# Nanobody replacements at a surface of profilin-1

The nanobody covers several strands of *Caenorhabditis elegans* profilin-1, together with the neighbouring loops and helices. This surface mixes nonpolar side chains with charged ones.

Target sequence: MSGWNAYIDTMTAAAPSIKRCAIVGAADGSVWARTEADNVFKASEEELKTFVALFNDVTQVPAKGADIEGVHYVVPRTEESLIFGKKENTGFFAVKTKSAVLIAVYEGPNEVAAQVRKAVESMQTYLNNAGY

Starting nanobody: EVQLVESGGGLVQPGGSLTLSCAASGFTFDDYALAWYRQAPGKKRELVAGISSGGDTVYMDSVKGRFTISRDNAKNSVYLQMNSLRAEDTAVYYCAAPLSEGYGFDYWGQGTLVTVSS

In silico complex, binder last:
């Protein structure tokens, strides 16, 4: 658990516009690490279980959107291991690795979203290469 | 060729109403989520409302209960009904679709201006 916190720090350092993020188990949504203190990632156990299950068929997600931290997002489109959503001036990116889902919630315009996506996908690649 | 054409903007007094329309062509309209964005002078573009391909909607908090997004797949059109308009709703409104391989609603129309002023 404490080793997983280093990956949280790496993502938030790479894209400072990330307000909250988490690493959760792909099978069950269990929290392996998350932002803490003033920026606590606050998603319920039930919500995370439902959220990670979206990766079982990403093609269905744009029709219904996604919920994270009690917030509903429209999902414009998906990719095989990527779901992203938009609401107002906020959004999220979520990517799946072999055993985890990385979730980052951010604020800002399209330029910020690109930085967030890059940070999350870089970590996705790193964890996949490490066998996770 | 992909086109998104907004219309219905204009000058309206506070408390008034407008309906914005966006006519789409050049892509399979039914398959995509659509959105309305706005940009006020000196501000960044912000998502006002989105509607999924299945009809699910999202709204920015300040317009919830006043604005309604809808779609008519037979007419390849998306609409924004704006009620109880306020001065802060003054902006250029853009119809947007997620048609490129980017990370959001990244294809835009030219916009239609809404001015709320007494």
């Amino acid at each position: 658990m404490s080793g997983w916190n280093a990956y949280i720090d790496t993502m938030t350092a790479a894209a400072p516009s990330i307000k909250r993020c988490a690493i959760v188990g792909a099978a069950d949504g269990s929290v392996w690490a998350r932002t803490e203190a003033d920026n606590v990632f606050k998603a319920s156990e039930e919500e995370l279980k439902t959220f990670v299950a979206l990766f079982n068929d990403v093609t269905q997600v744009p029709a219904k959107g996604a919920d994270i931290e009690g917030v509903h997002y429209v999902v414009p489109r998906t990719e095989e291991s990527l779901i992203f959503g938009k609401k107002e001036n906020t959004g999220f990116f979520a990517v799946k690795t072999k055993s985890a889902v990385l979730i980052a919630v951010y604020e800002g315009p399209n330029e910020v979203a690109a930085q967030v996506r890059k940070a999350v996908e870089s970590m996705q690649t790193y964890l996949n290469n490490a066998g996770y | 060729e992909v086109q998104l054409v907004e219309s219905g903007g204009g000058l309206v007094q506070p408390g008034g109403s407008l309906t914005l329309s966006c006519a789409a062509s050049g892509f399979t309209f039914d398959d995509y989520a659509l959105a309305w964005y706005r940009q006020a002078p000196g501000k960044k573009r912000e998502l006002v409302a989105g509607i999924s391909s299945g009809g699910d909607t999202v709204y920015m908090d300040s317009v919830k209960g006043r604005f309604t997004i809808s779609r008519d797949n037979a007419k390849n059109s998306v609409y924004l009904q704006m009620n109880s308009l306020r001065a802060e709703d003054t902006a250029v409104y853009y119809c947007a679709a997620p048609l490129s391989e980017g990370y959001g609603f990244d294809y835009w129309g030219q916009g239609t201006l809404v001015t709320v002023s007494s």

All structures and outcomes here are computed predictions, plausible but untested by experiment. Numbering is sequential along each chain, not by an antibody scheme, and residues belong to the binder unless labelled as the target's. Each design derives from the best so far, called the parent.

Initially, CDR2 lies against target Ala63, His72 and Val74, while framework Leu47, Met60 and Asp61 cover target Lys86 to Glu88. CDR3 runs along target Pro76 and Arg77.

## Design 1: p.Leu99Arg, p.Ser100Pro, p.Gly102Asp

Of these CDR3 residues, Leu99 has no steady contact, while the Ser100 and Gly102 backbones hydrogen-bond to target Arg77. Together the replacements are expected to hurt greatly. The nanobody can no longer be placed reliably, perhaps because adding proline and removing glycine restrict the loop's shape.

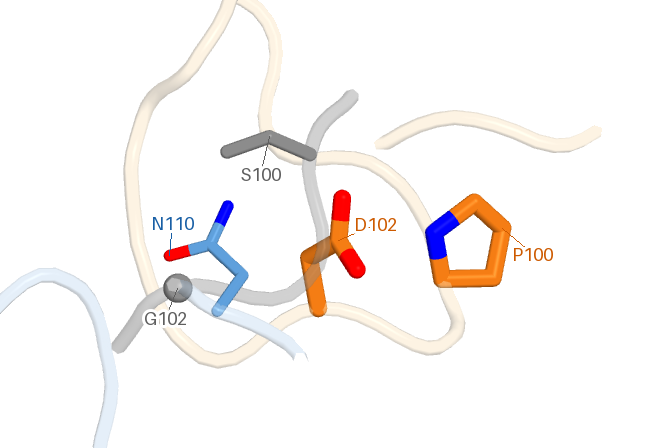
Replacements p.Gly102Asp and p.Ser100Pro near target Asn110, with the old binder laid onto the new pose (old side chains gray, new orange, target blue). Dashes in these pictures mark polar contacts in a single prediction; a bond that most other predictions lack is treated as absent in the text.

## Design 2: p.Leu99Ser, p.Ser100Trp

Serine replaces the unengaged Leu99, and tryptophan replaces Ser100, whose backbone bonds to target Arg77. The pair is expected to hurt, though with some doubt. The modelled placement is uncertain, so contacts offer no explanation.

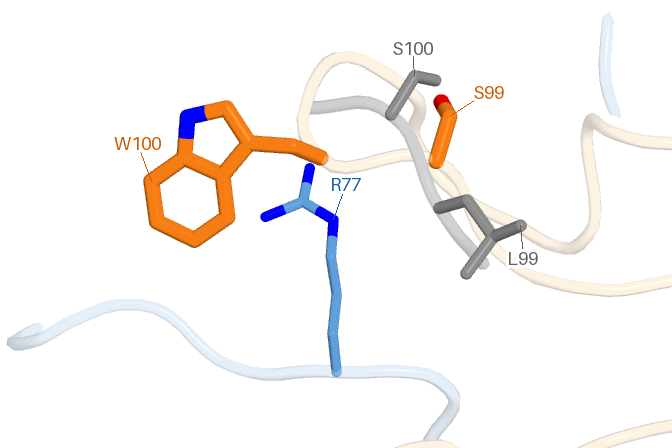
Replacements p.Ser100Trp and p.Leu99Ser with target Arg77.

## Design 3: p.Leu34Met, p.Ser52Gly, p.Leu99Thr

Ser52 in CDR2 rests on target Ala63 and hydrogen-bonds to its backbone; neither Leu34 in CDR1 nor Leu99 has a lasting contact. This combination is expected to help greatly and becomes the parent.

Gly52 only grazes target Pro62 and Val74, but backbone-to-backbone hydrogen bonds now join Ser53 to target Pro62 and Ala33 to target Pro76. Target Arg77 gains packing from Tyr32 and a bond from the Thr99 backbone. Removing the serine side chain may let the backbones approach more closely, although no replacement is tested alone.

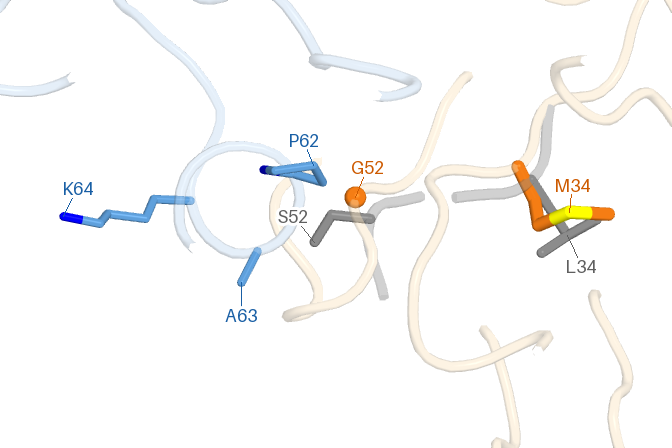
Replacements p.Ser52Gly and p.Leu34Met with target Pro62, Ala63 and Lys64.

## Design 4: p.Gly54Lys, p.Asp56Trp, p.Val58Ala

In CDR2, Gly54 shares a backbone hydrogen bond with target Ala63. Asp56 lies against target Lys64 and bonds to target His72, and Val58 covers target His72, Tyr73, Val74 and Lys87. Replacing all three is expected to hurt severely, and no dependable pose emerges. Added bulk at 54 and 56 may crowd the interface, while alanine would supply less packing at 58.

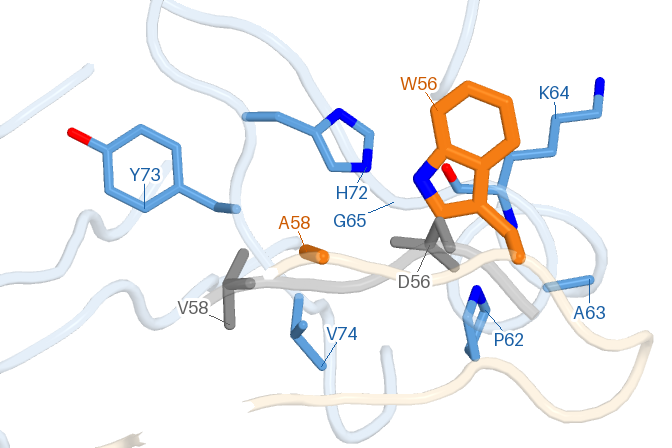
Replacements p.Asp56Trp and p.Val58Ala with target Pro62 to Gly65 and His72 to Val74.

## Design 5: p.Asp31Thr, p.Ile51Val, p.Gly55Asp

Asp31 in CDR1 and Ile51 and Gly55 in CDR2 brush target Pro62, Val74 and Ala63, respectively. The replacements are expected to help slightly and are carried forward.

Those light contacts persist, and Thr31 also skims target Pro76. Ser53 trades a hydrogen bond to target Pro62 for packing, the Tyr59 backbone bonds to target Lys87, and Gly54 loses its bond to target Ala63. This mixed exchange suggests no single cause.

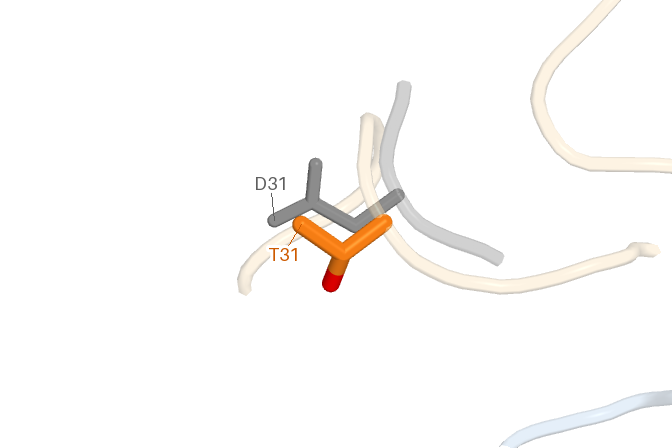
Replacement p.Asp31Thr, with no target residue close enough to draw.

## Design 6: p.Thr99Lys, p.Ser100Pro

Thr99 and Ser100 both hold target Arg77 through their backbones. Lysine and proline here are expected to hurt, so the parent stays. Both bonds survive, but Val58 and Tyr59 lose contacts with target Lys87, Asp61 loses its bond to target Glu88, and binder Lys64 nears the like-charged target Lys87. Proline, also present in design 1, may stiffen CDR3 and shift the nanobody.

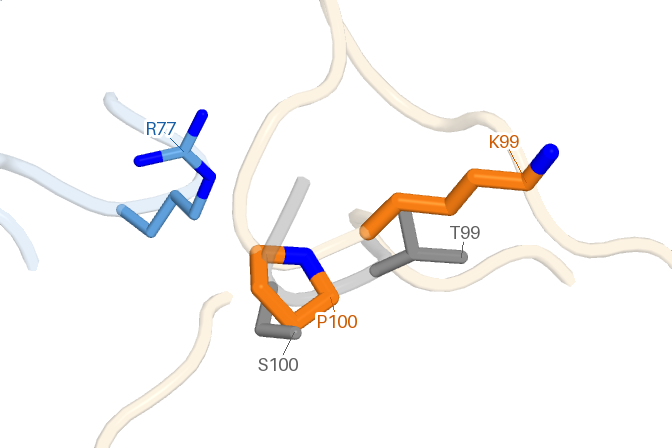
Replacements p.Ser100Pro and p.Thr99Lys with target Arg77.

## Design 7: p.Ser53Thr, p.Thr99Lys, p.Glu101Ser

Ser53 hydrogen-bonds to target Pro62 and Ala63, and the Thr99 backbone to target Arg77, which Glu101 just reaches. The set is expected to make little difference and is not kept. Thr53 and Lys99 preserve those bonds, plausibly because the hydroxyl at 53 and the backbones remain available. Tyr103 gains a bond to target Glu79, while Asp61 loses one to target Glu88.

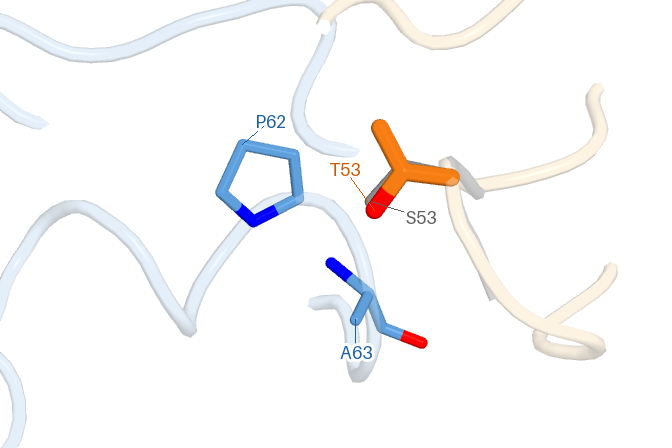
Replacement p.Ser53Thr with target Pro62 and Ala63.

## Design 8: p.Thr99Arg, p.Ser100Asp, p.Glu101Thr

All three original residues meet target Arg77, Glu101 only faintly. Their replacement is expected neither to help nor to hurt, and the parent stands. Arg99 and Asp100 keep the backbone bonds, and the Thr101 and Gly102 backbones engage target Arg117. Tyr103 loses its packing against target Phe93, possibly offsetting that gain.

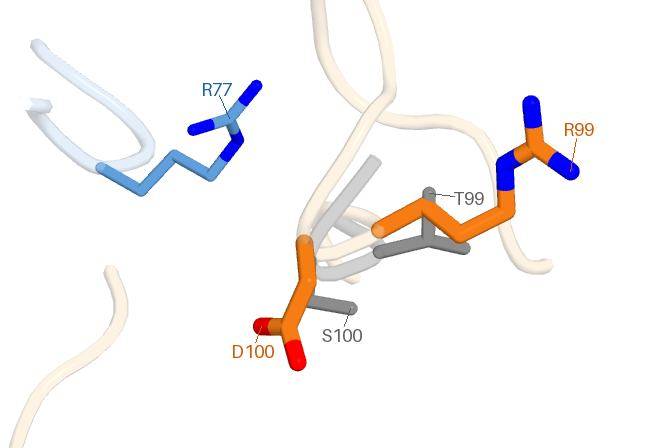
Replacements p.Ser100Asp and p.Thr99Arg with target Arg77.

## Design 9: p.Gly104Val

Gly104 in CDR3 lightly contacts target Pro76, Phe84, Lys86 and Asn110. Valine is expected to be neutral and is not adopted. It settles against target Asn110, and Pro98 against target Arg77, suggesting room for a small side chain but little reward.

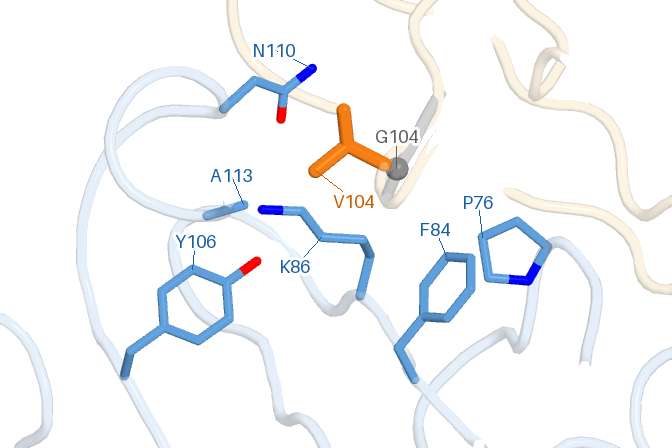
Replacement p.Gly104Val among target Pro76, Phe84, Lys86 and Asn110.

## Design 10: p.Gly54Ala, p.Thr99Lys

Gly54 skims target Pro62 and Ala63, while the Thr99 backbone bonds to target Arg77. Expected to help slightly, this pair enters the parent. Lys99 retains the bond, and Ala54 rests against target Ala63. The added methyl group may contribute nonpolar packing, though its effect is not isolated.

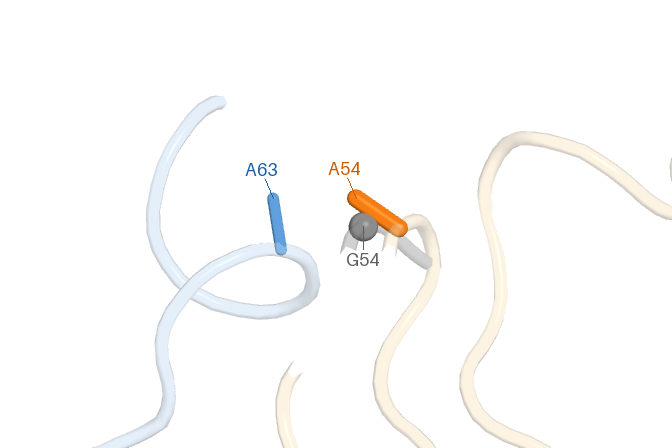
Replacement p.Gly54Ala with target Ala63.

## Design 11: p.Ala54Gly, p.Ser100Asp, p.Glu101Ser

Ala54 sits on target Ala63, the Ser100 backbone bonds to target Arg77, and Glu101 grazes target Arg77 and Arg117. No appreciable change is expected, and the parent is retained. Asp100 keeps the bond, Gly54 gives up the packing, and the Ser101 backbone bonds to target Arg117. Loss and gain may cancel.

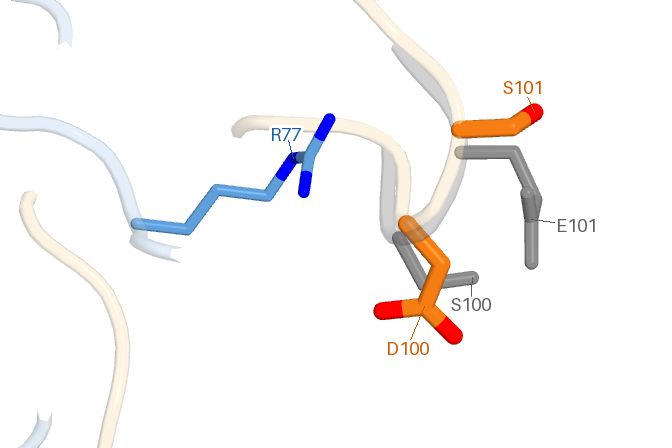
Replacements p.Ser100Asp and p.Glu101Ser with target Arg77.

## Design 12: p.Ser100Glu, p.Tyr103Asp

Acidic residues replace Ser100, backbone-bonded to target Arg77, and Tyr103, which covers target Phe93, Ala113 and Ala114. They are expected to help slightly, giving a new parent. Asp103 keeps the same packing partners, while Glu100 only brushes target Arg77. The contacts do not explain the gain, but negative charge may suit nearby target Arg77 and Arg117.

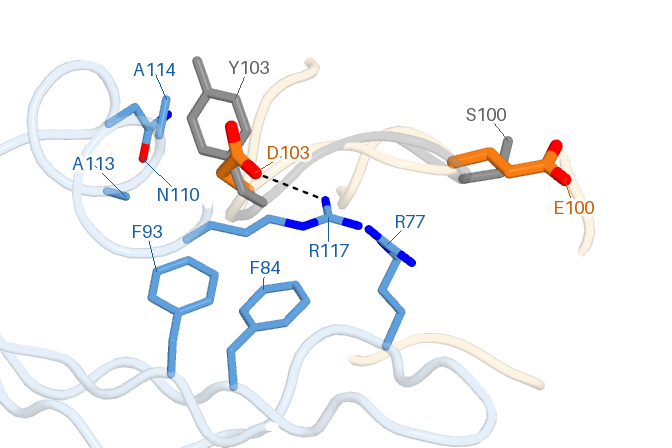
Replacements p.Tyr103Asp and p.Ser100Glu with target Arg77, Phe93, Ala113, Ala114 and Arg117.

## Design 13: p.Lys99Trp

Lys99 meets target Arg77 through its backbone. Tryptophan is expected to change little, so lysine stays. The bond persists, consistent with a minor role for this side chain, although Pro98 loses packing against target Arg77 and Gly102 a bond to target Arg117.

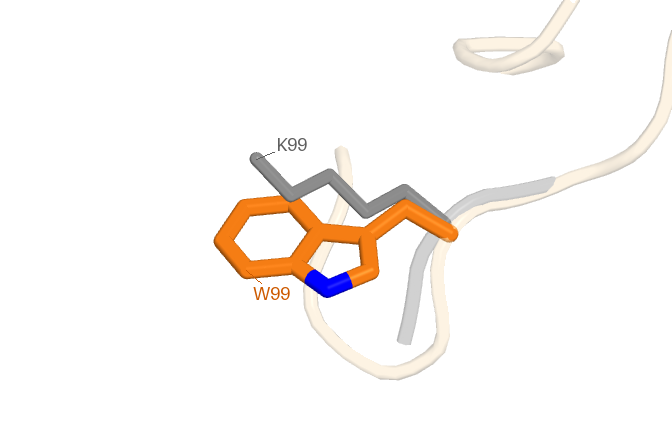
Replacement p.Lys99Trp, with no target residue near enough to show.

## Design 14: p.Gly50Val, p.Gly52Phe, p.Thr57Ser

These CDR2 residues make glancing contacts: Gly50 with target Val74, Gly52 with target Pro62 and Val74, and Thr57 with target His72. The replacements are expected to hurt greatly and are dropped. No reliable pose remains, possibly because valine and phenylalanine need space that the glycines leave to the target.

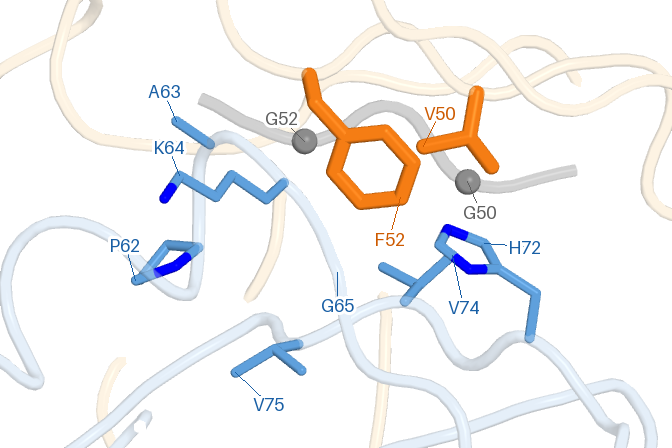
Replacements p.Gly52Phe and p.Gly50Val with target Pro62 to Gly65, His72, Val74 and Val75.

## Final design and target preferences

Design 12 is the best overall, predicted to bind far better than the start, with a confidently modelled interface. It accumulates the changes from designs 3, 5, 10 and 12.

Final sequence: EVQLVESGGGLVQPGGSLTLSCAASGFTFDTYAMAWYRQAPGKKRELVAGVGSADDTVYMDSVKGRFTISRDNAKNSVYLQMNSLRAEDTAVYYCAAPKEEGDGFDYWGQGTLVTVSS

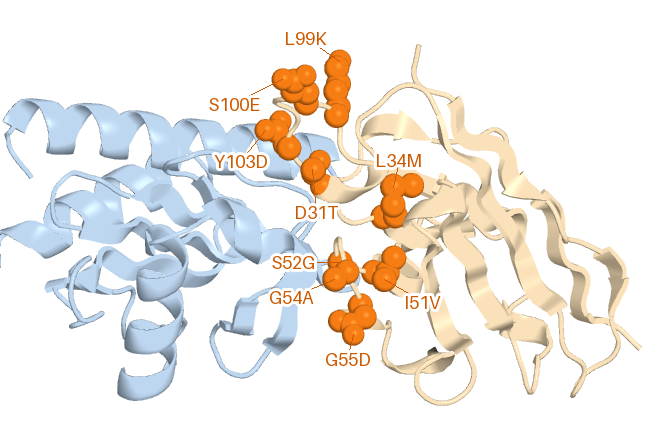
The final complex, with the target pale blue, the binder pale orange and side chains that differ from the start as orange spheres.

The predictions favor a compact CDR2, with glycine at 50 and 52, a small hydroxyl side chain at 53, and alanine or glycine at 54. They retain Asp56 bonded to target His72, nonpolar Ala33, Val58, Pro98 and Phe105 over target Val74 and Pro76, and the Asp61 salt bridge to target Lys87.

CDR3 engages target Arg77 and Arg117 largely through its backbone, so positions 99 and 101 accept varied side chains, and an acidic pair at 100 and 103 is mildly favored. The predictions argue against bulk in the tight parts of CDR2 and against proline, and probably tryptophan, at 100, though each warning rests on combined replacements.